Engineer: The target is a DUF2695 domain-containing protein from Bacteroidota: MDKKEKERRKQIRNELRQKQQEEFEKSLPMERTSFKELFDCLDDQLRKMGCDNTNKLTTGFLEKNTIINVENVLSWLAENGGYCDCEILANVEQKFEK

The starting binder is an antibody Fv: VH: EVQLVQSGAEVKKPGASVKVSCKASGYTFTRSAMHWVRQAPGQGLEWIGYILPKRGIATYRRKFQGRVTMTADTSTSTVYMELSSLRSEDTAVYYCARGIETSPFDHFDYWGQGTLVTVSS VL: DVQVTQSPSSLSASVGDRVTITCRSSQSLLGSPLYKRVSWYLHKPGKAPQLLIYELSNRASGVPDRFSGSGSGTDFTLTISSLQPEDFATYYCQQSFSGPSTFGQGTKVEIK

Here is the predicted structure of the unmutated complex.
């Protein structure tokens, strides 16, 4: 009785979680591997230079690596809480964790 | 409940270093930035810098660059701020303060109790 | 670095008075995705600072209605509509929209 209702609620939560993950994957403006390379680049560069509250390092990475549609990637990052290089590393990277 | 508990008061001589700790509890330590702010006697609040605990990346105000080091120990949920080459004007209360998860620069919702560092002349 | 300057540096007021504190930034926050990152804090001796207002105009949890924030561009205001005995303190604005976060120099609100 109580067990059947608990199982149903768990299934609903899992379905919602899966749907949110699917929407995230569909929204990605570039390959997951490009995101991993970006985050590692920011880790390295921010240790050397610090953050100036801009997305200058991210923009440079995208241009240097010939990423198509740089403005779309930057807009997507901002929509996901990454307005500057530090925020991209602090807020956006964690969305790629399972 | 979110708590930031700092180490006790320190008395130091000019030229020495001090390392202040800030132990966090009640939230996911790696999802928020930790800031350090100080207030010298009769002065306002002065932002020193922050650390992103997950990767250990810190950003310091230019004034402190070269004299301050921030580190994080995720196993104990503790942030450290070390200030070297102390001068009398470094006498202040030092606060750790939590930034929010979605914006490490925005605002500080929880503060430690403060640590008085006195640099005696 | 972006600097913020508060006005006045101090003021004397009575319980029940309306108090207005102004914060002016050296650069405009318009046109930036970070445009709302102005906050206000209350600070009493011997205590940690307390967040009052974040993102221009949002009251932090537990902050009474008499506190309000507003502003745009370079000019930001904290208003206390009817000063209470517990409001005698030093108030700081903070910008976090560009470069290192910086605080204003503080405004001390004293009893008249």
């Amino acid at each position: 009785m109580d067990k059947k209702e608990k199982e149903r609620r768990k299934q609903i939560r899992n379905e919602l979680r899966q749907k949110q993950q699917e929407e995230f994957e569909k929204s990605l403006p570039m390959e997951r591997t490009s995101f991993k390379e970006l985050f590692d680049c920011l880790d390295d560069q921010l240790r050397k230079m610090g953050c100036d509250n801009t997305n200058k390092l991210t923009t440079g990475f995208l241009e240097k690596n010939t990423i198509i549609n740089v403005e779309n990637v930057l807009s997507w990052l901002a929509e996901n809480g990454g307005y500057c290089d530090c925020e991209i590393l602090a807020n956006v990277e964690q969305k790629f964790e399972k | 409940e979110v708590q930031l508990v700092q180490s006790g008061a320190e008395v130091k001589k000019p030229g020495a270093s001090v390392k202040v700790s800030c132990k966090a509890s009640g939230y996911t330590f790696t999802r928020s930035a930790m800031h350090w702010v100080r207030q010298a006697p009769g002065q306002g609040l002065e932002w020193i810098g922050y650390i992103l605990p997950k990767r250990g990346i810190a950003t310091y105000r230019r004034k402190f660059q070269g004299r301050v080091t921030m580190t994080a120990d995720t196993s104990t949920s503790t942030v450290y701020m070390e200030l070297s080459s102390l001068r009398s004007e470094d006498t202040a209360v030092y606060y750790c303060a939590r930034g929010i998860e979605t914006s490490p620069f925005d605002h500080f919702d929880y503060w430690g109790q403060g640590t008085l560092v006195t640099v005696s002349s | 670095d972006v600097q913020v300057t508060q006005s006045p540096s101090s003021l004397s007021a009575s319980v029940g008075d309306r108090v207005t504190i102004t914060c002016r930034s050296s650069q405009s926050l318009l046109g930036s995705p970070l445009y709302k990152r102005v906050s206000w804090y209350l600070h009493k001796p011997g205590k940690a600072p307390q967040l009052l207002i974040y993102e221009l105009s949002n009251r932090a949890s537990g902050v009474p209605d008499r506190f309000s924030g507003s502003g745009s561009g370079t000019d930001f205001t904290l208003t206390i509509s009817s000063l209470q005995p517990e409001d005698f303190a030093t108030y700081y604005c903070q910008q976090s929209f560009s470069g290192p976060s910086t605080f204003g120099q503080g405004t001390k609100v004293e009893i008249k």

Where is the site?

Analyst: It spans helical target residues, including acidic D40, D43, E87, E93 and E97, nonpolar L46, L89 and A90, polar N91 and Q94, and basic R47, plus loop residues such as N53, G81 and Y83. Binder residues carry HC or LC for the heavy or light chain, and numbering is sequential along each chain. All structures and outcomes here are computed, not measured. Each candidate is compared with the reference, the best design so far. Initially that is the starting Fv, which has no reliable pose on the target.

Engineer: Rate HC I57P as a modification to binding.

Analyst: Harmful, the predictions say. Proline removes a backbone NH and may constrain CDR-H2, but neither version has a dependable pose to confirm that.

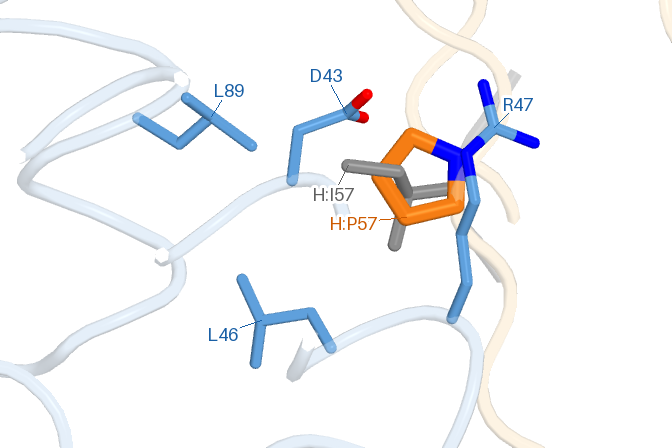
HC I57P, with the old side chain gray, the new one orange, and target D43, L46, R47 and L89 blue. Throughout, dashed lines are the polar contacts of just the one model drawn; the text goes by what most predictions agree on, which may be fewer bonds.

Engineer: After HC T102Q with LC R37N, how well does this binder bind?

Analyst: Less well than before, as modelled. CDR-H3 gains a longer polar side chain and CDR-L1 loses a positive charge. Either could be responsible.

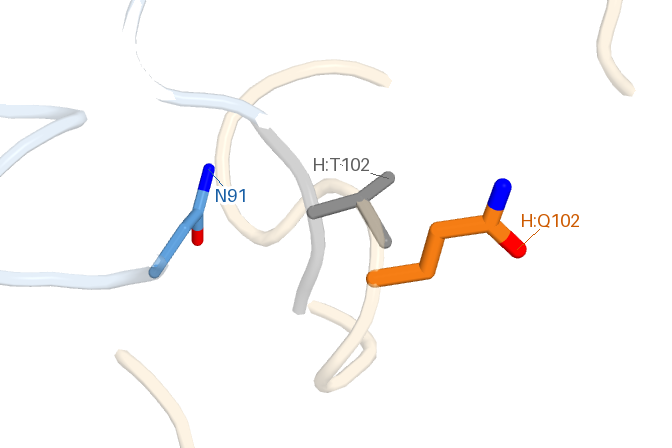
HC T102Q beside target N91.

Engineer: Should I expect LC F97T with LC S98Q to leave binding intact, or change it?

Analyst: Expect it to stay intact. CDR-L3 loses an aromatic ring and gains an amide, yet the pose remains uncertain. The pair is not kept.

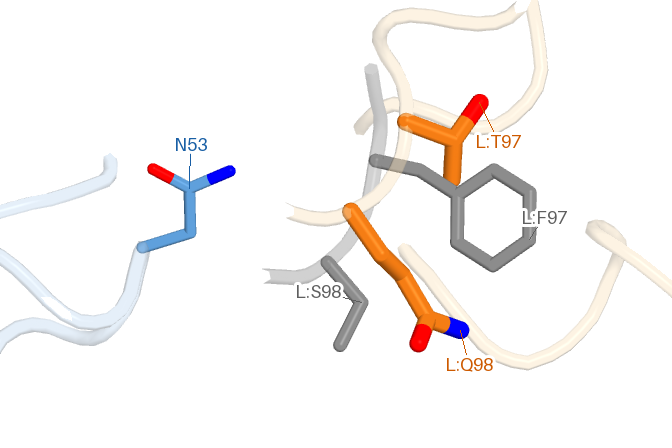
LC F97T and LC S98Q with target N53.

Engineer: Is the LC L34D candidate a stronger binder than the reference?

Analyst: No, it is predicted to be weaker. A carboxylate is harder to bury than leucine, which may matter in CDR-L1, though no trustworthy contacts show it.

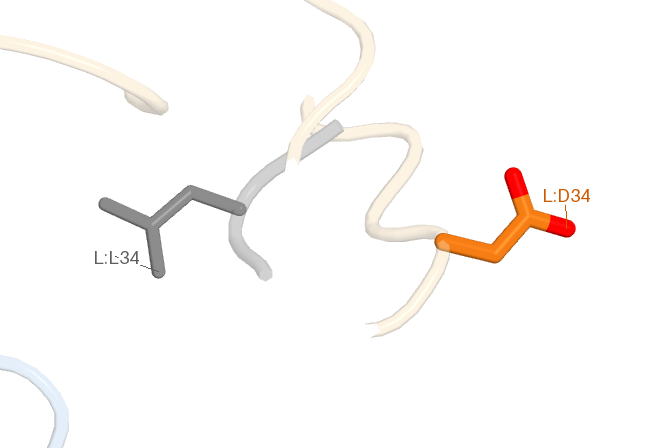
LC L34D, with the old binder laid onto the new pose and no target residue near enough to draw.

Engineer: Explain how LC S96Y changes binding.

Analyst: It erodes predicted binding. Tyrosine adds considerable bulk to CDR-L3, but with both poses unsettled, the cause is unclear.

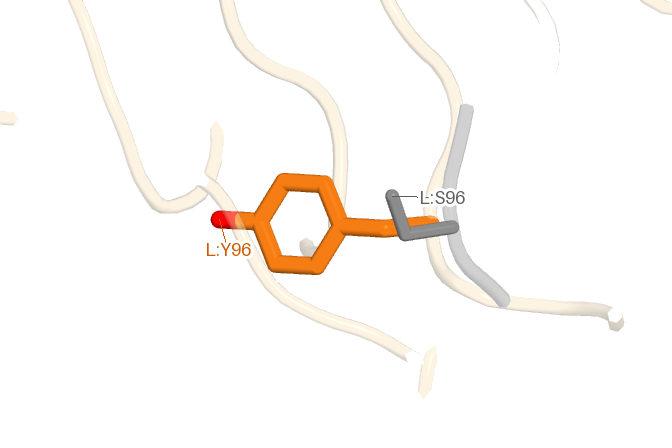
LC S96Y, with the old binder overlaid on the new pose and no target residue in drawing range.

Engineer: How do you rate HC R55S with HC F105K?

Analyst: Most likely harmful, by the predictions. CDR-H2 gives up a positive charge, while CDR-H3 trades a ring for one. Their effects cannot be separated.

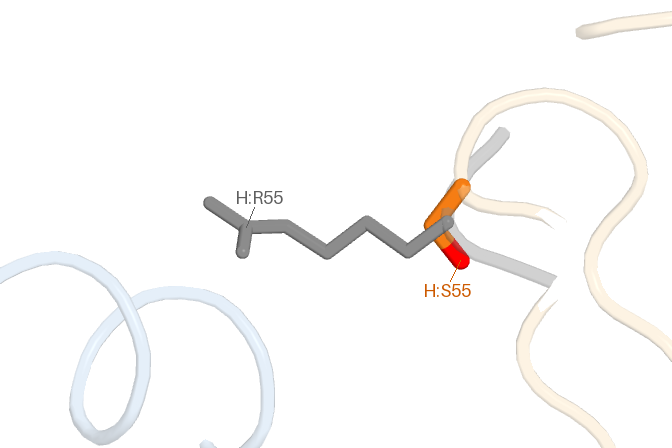
HC R55S, with the old binder placed on the new pose and no target residue close enough to show.

Engineer: How well does it bind after HC T102F with HC F105I?

Analyst: The prediction is less well than before. CDR-H3 gains a ring at one position and loses one at another, with no reliable contacts to explain the result.

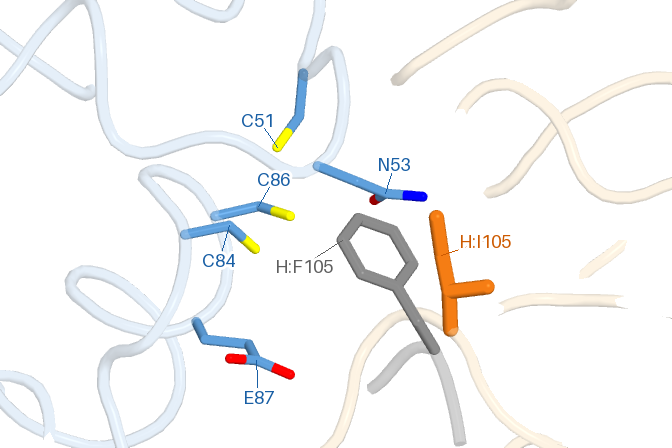
HC F105I with target C51, N53, C84, C86 and E87.

Engineer: Should HC I57K leave binding intact, or change it?

Analyst: Expect a change for the worse. The pose is still uncertain, but with both lysine and proline losing, isoleucine's branched hydrocarbon may suit this position.

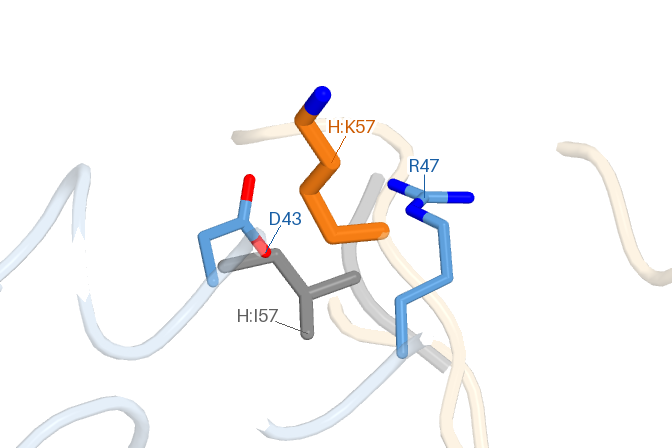
HC I57K near target D43 and R47, with the old binder laid onto the new pose.

Engineer: Does HC K54E make a stronger binder than the reference?

Analyst: No, a weaker one, as computed. Reversing this CDR-H2 charge could bring repulsion from an acidic target, although no firm pose supports that inference.

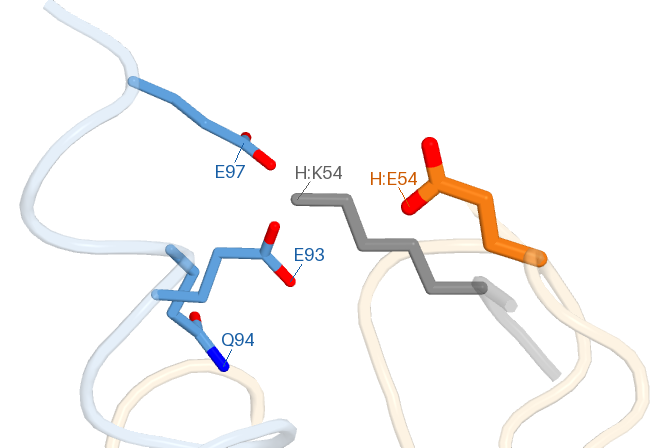
HC K54E with target E93, Q94 and E97.

Engineer: Briefly, how does HC K54V change binding?

Analyst: It erodes modelled binding. Contacts remain unresolved, but since neutral valine also loses, lysine's positive charge or reach probably matters in itself.

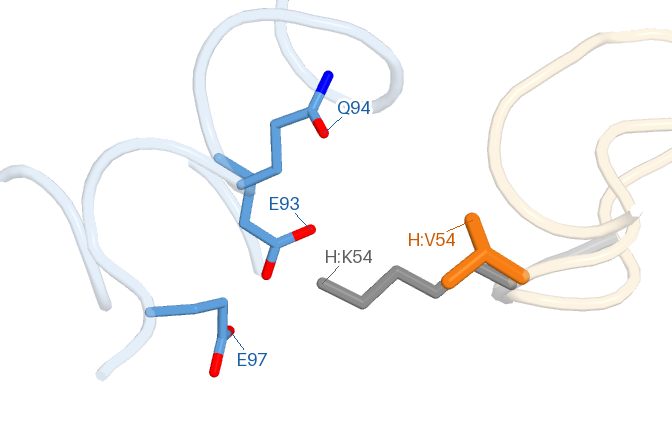
HC K54V with target E93, Q94 and E97.

Engineer: Rate LC G31D together with LC S98A.

Analyst: Beneficial, in the predictions, and both substitutions enter the new reference. The Fv now has a defined pose, yet neither LC D31 in CDR-L1 nor LC A98 in CDR-L3 touches the target consistently. Their contacts do not explain the gain, and neither can take sole credit.

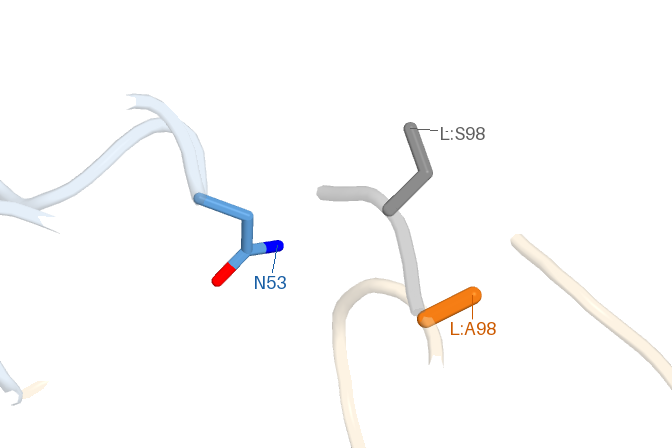
LC S98A beside target N53.

Engineer: After HC R55M, how well does this binder bind?

Analyst: Less well than before, by prediction. In the reference, HC R55 forms salt bridges with target D40, D43 and E93, rests against D43 and L89, and makes a backbone hydrogen bond with R47. With methionine, the pose becomes uncertain. Length without charge seems insufficient for this acidic cluster.

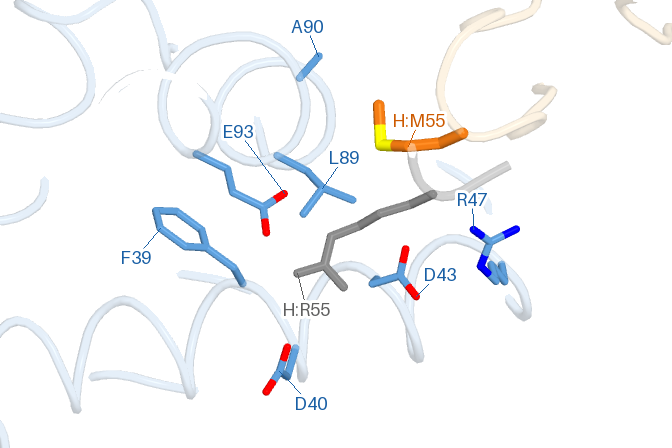
HC R55M among target F39, D40, D43, R47, L89, A90 and E93.

Engineer: Should I expect HC I100M to preserve binding, or change it?

Analyst: Expect it to be preserved. Neither side chain makes lasting target contact from this CDR-H3 position, which may be why the nonpolar swap is tolerated. The reference keeps isoleucine.

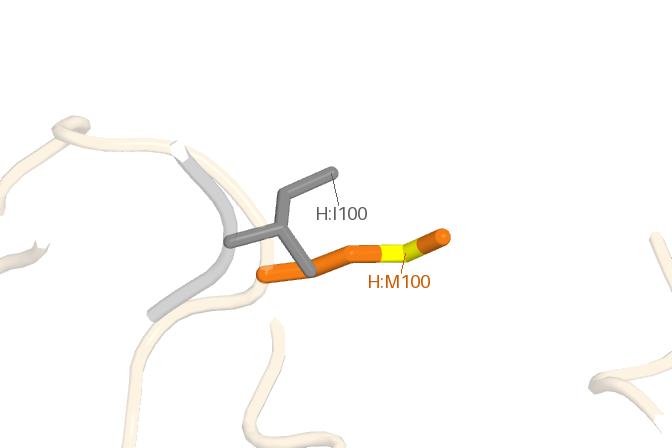
HC I100M, with the old binder overlaid on the new pose and no target residue near enough to draw.

Engineer: Is the candidate with HC R31S and HC R55N stronger than the reference?

Analyst: No, it is predicted to be weaker, and it cannot be placed reliably. The substitutions remove a CDR-H1 arginine that lies against target Q94 and the arginine serving the acidic cluster. Losing those salt bridges is a plausible cause, given HC R55M, but HC R31S may contribute.

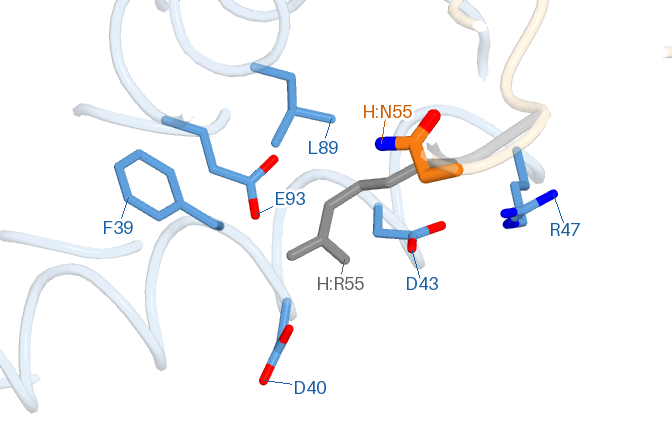
HC R55N laid onto the earlier design's pose, with target F39, D40, D43, R47, L89 and E93.

Engineer: Explain briefly how LC P100I changes binding.

Analyst: It boosts predicted binding and is carried forward. Both proline and isoleucine only graze target N53, so the effect may be indirect, perhaps through a freer CDR-L3 backbone. LC A98 now meets target N53, LC R37 hydrogen-bonds to the G81 backbone, and HC L52 settles against L89, while HC R31 loses its contact with Q94.

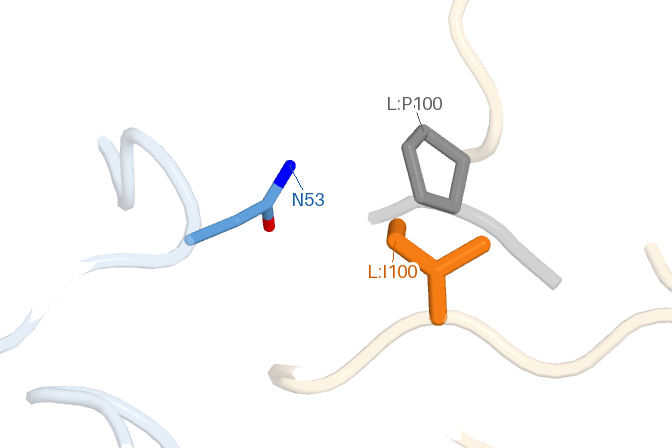
LC P100I beside target N53.

Engineer: Rate HC F105T as a modification to binding.

Analyst: Highly beneficial, as modelled, so this candidate becomes the reference. Phenylalanine lies against target E87 and A90. Threonine instead fits against N91 and hydrogen-bonds with it, including through the backbone. Elsewhere, HC Y50 gains contact with target A90, and HC K54 with E97. A small hydroxyl-bearing residue plausibly suits the N91 amide and lets CDR-H2 sit closer. The earlier lysine and isoleucine here came with other substitutions, so they are not clean comparisons.

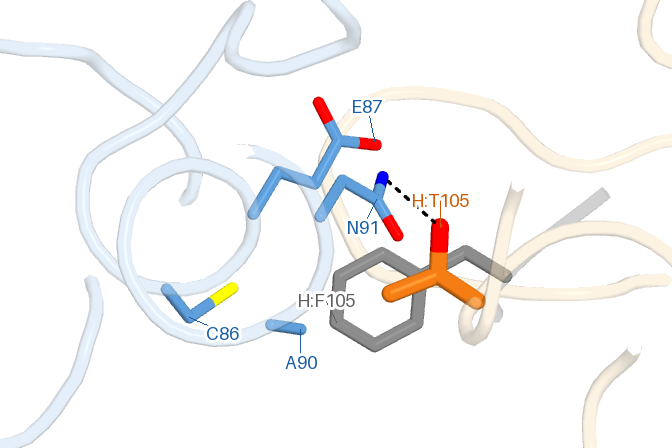
HC F105T with target C86, E87, A90 and N91.

Engineer: After LC S96Y on this reference, how well does it bind?

Analyst: Less well than before, the predictions say. Serine only brushes target E87, whereas tyrosine presses against it and forms a hydrogen bond. However, LC G99 loses its backbone hydrogen bond with E87. A close approach of like charges between HC D106 and target E87 also disappears, without rescuing the result. The ring may disturb the loop's fit, so serine stays.

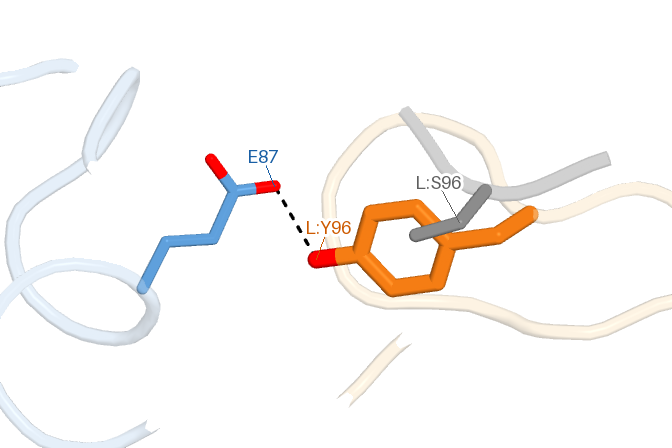
LC S96Y beside target E87.

Engineer: Should I expect HC I57E to leave binding intact, or change it?

Analyst: Expect a large change for the worse. Isoleucine nestles against target D43, L46 and R47. Glutamate still touches D43 and R47 and adds a salt bridge with R47, but it loses L46 and puts negative charge beside D43. Repulsion and poorer nonpolar contact probably outweigh the bridge. With proline and lysine also losing, the position appears to favor isoleucine's shape and lack of charge.

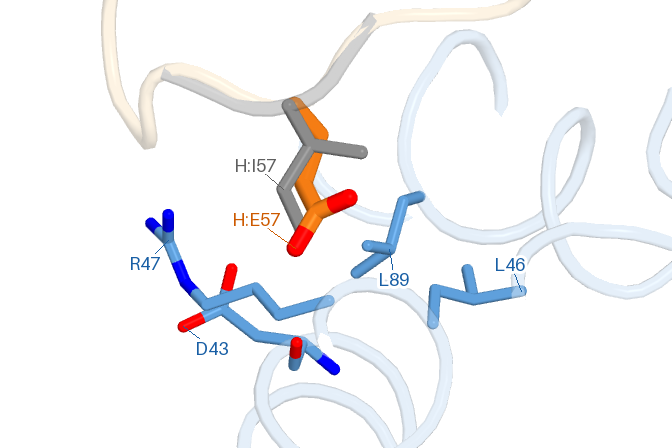
HC I57E with target D43, L46, R47 and L89.

Engineer: Which design is best overall?

Analyst: The one carrying LC G31D, LC S98A, LC P100I and HC F105T. It has a confidently modelled interface and is predicted to bind far better than the start: VH: EVQLVQSGAEVKKPGASVKVSCKASGYTFTRSAMHWVRQAPGQGLEWIGYILPKRGIATYRRKFQGRVTMTADTSTSTVYMELSSLRSEDTAVYYCARGIETSPTDHFDYWGQGTLVTVSS VL: DVQVTQSPSSLSASVGDRVTITCRSSQSLLDSPLYKRVSWYLHKPGKAPQLLIYELSNRASGVPDRFSGSGSGTDFTLTISSLQPEDFATYYCQQSFAGISTFGQGTKVEIK

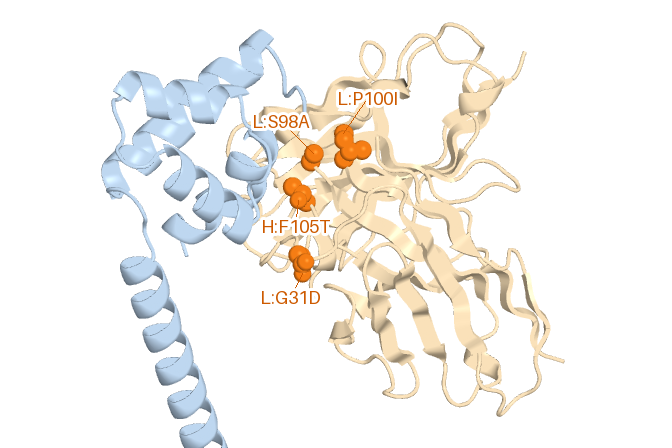
The whole final complex, with the target pale blue, the binder pale orange, and side chains that differ from the start as orange spheres.

Engineer: What does this target want from a binder?

Analyst: The predictions favor long, positive side chains in CDR-H2, with HC R55 bridging target D40, D43 and E93, and HC K54 bridging E93 and E97. Around them they favor hydrophobic packing: HC I57 against target D43, L46 and R47, HC L52 against L89 and A90, and HC Y50 against A90.

In CDR-H3 they favor small, polar HC T105 at target N91, with HC P104 against N91 and Q94 and a backbone hydrogen bond between HC E101 and Q94. On the light chain, nonpolar LC L34 meets target Y83, and positive LC R37 pairs with E87. LC A98 and LC G99 make backbone hydrogen bonds with target E87, and LC A98 also with N53, in a loop that fares better with small LC S96 and with isoleucine at LC position 100.

The predictions argue against removing the CDR-H2 positive charges, putting charge or proline at HC position 57, or placing aspartate at LC position 34 or tyrosine at LC position 96. An added hydrogen bond or salt bridge has to be weighed against the contacts it displaces.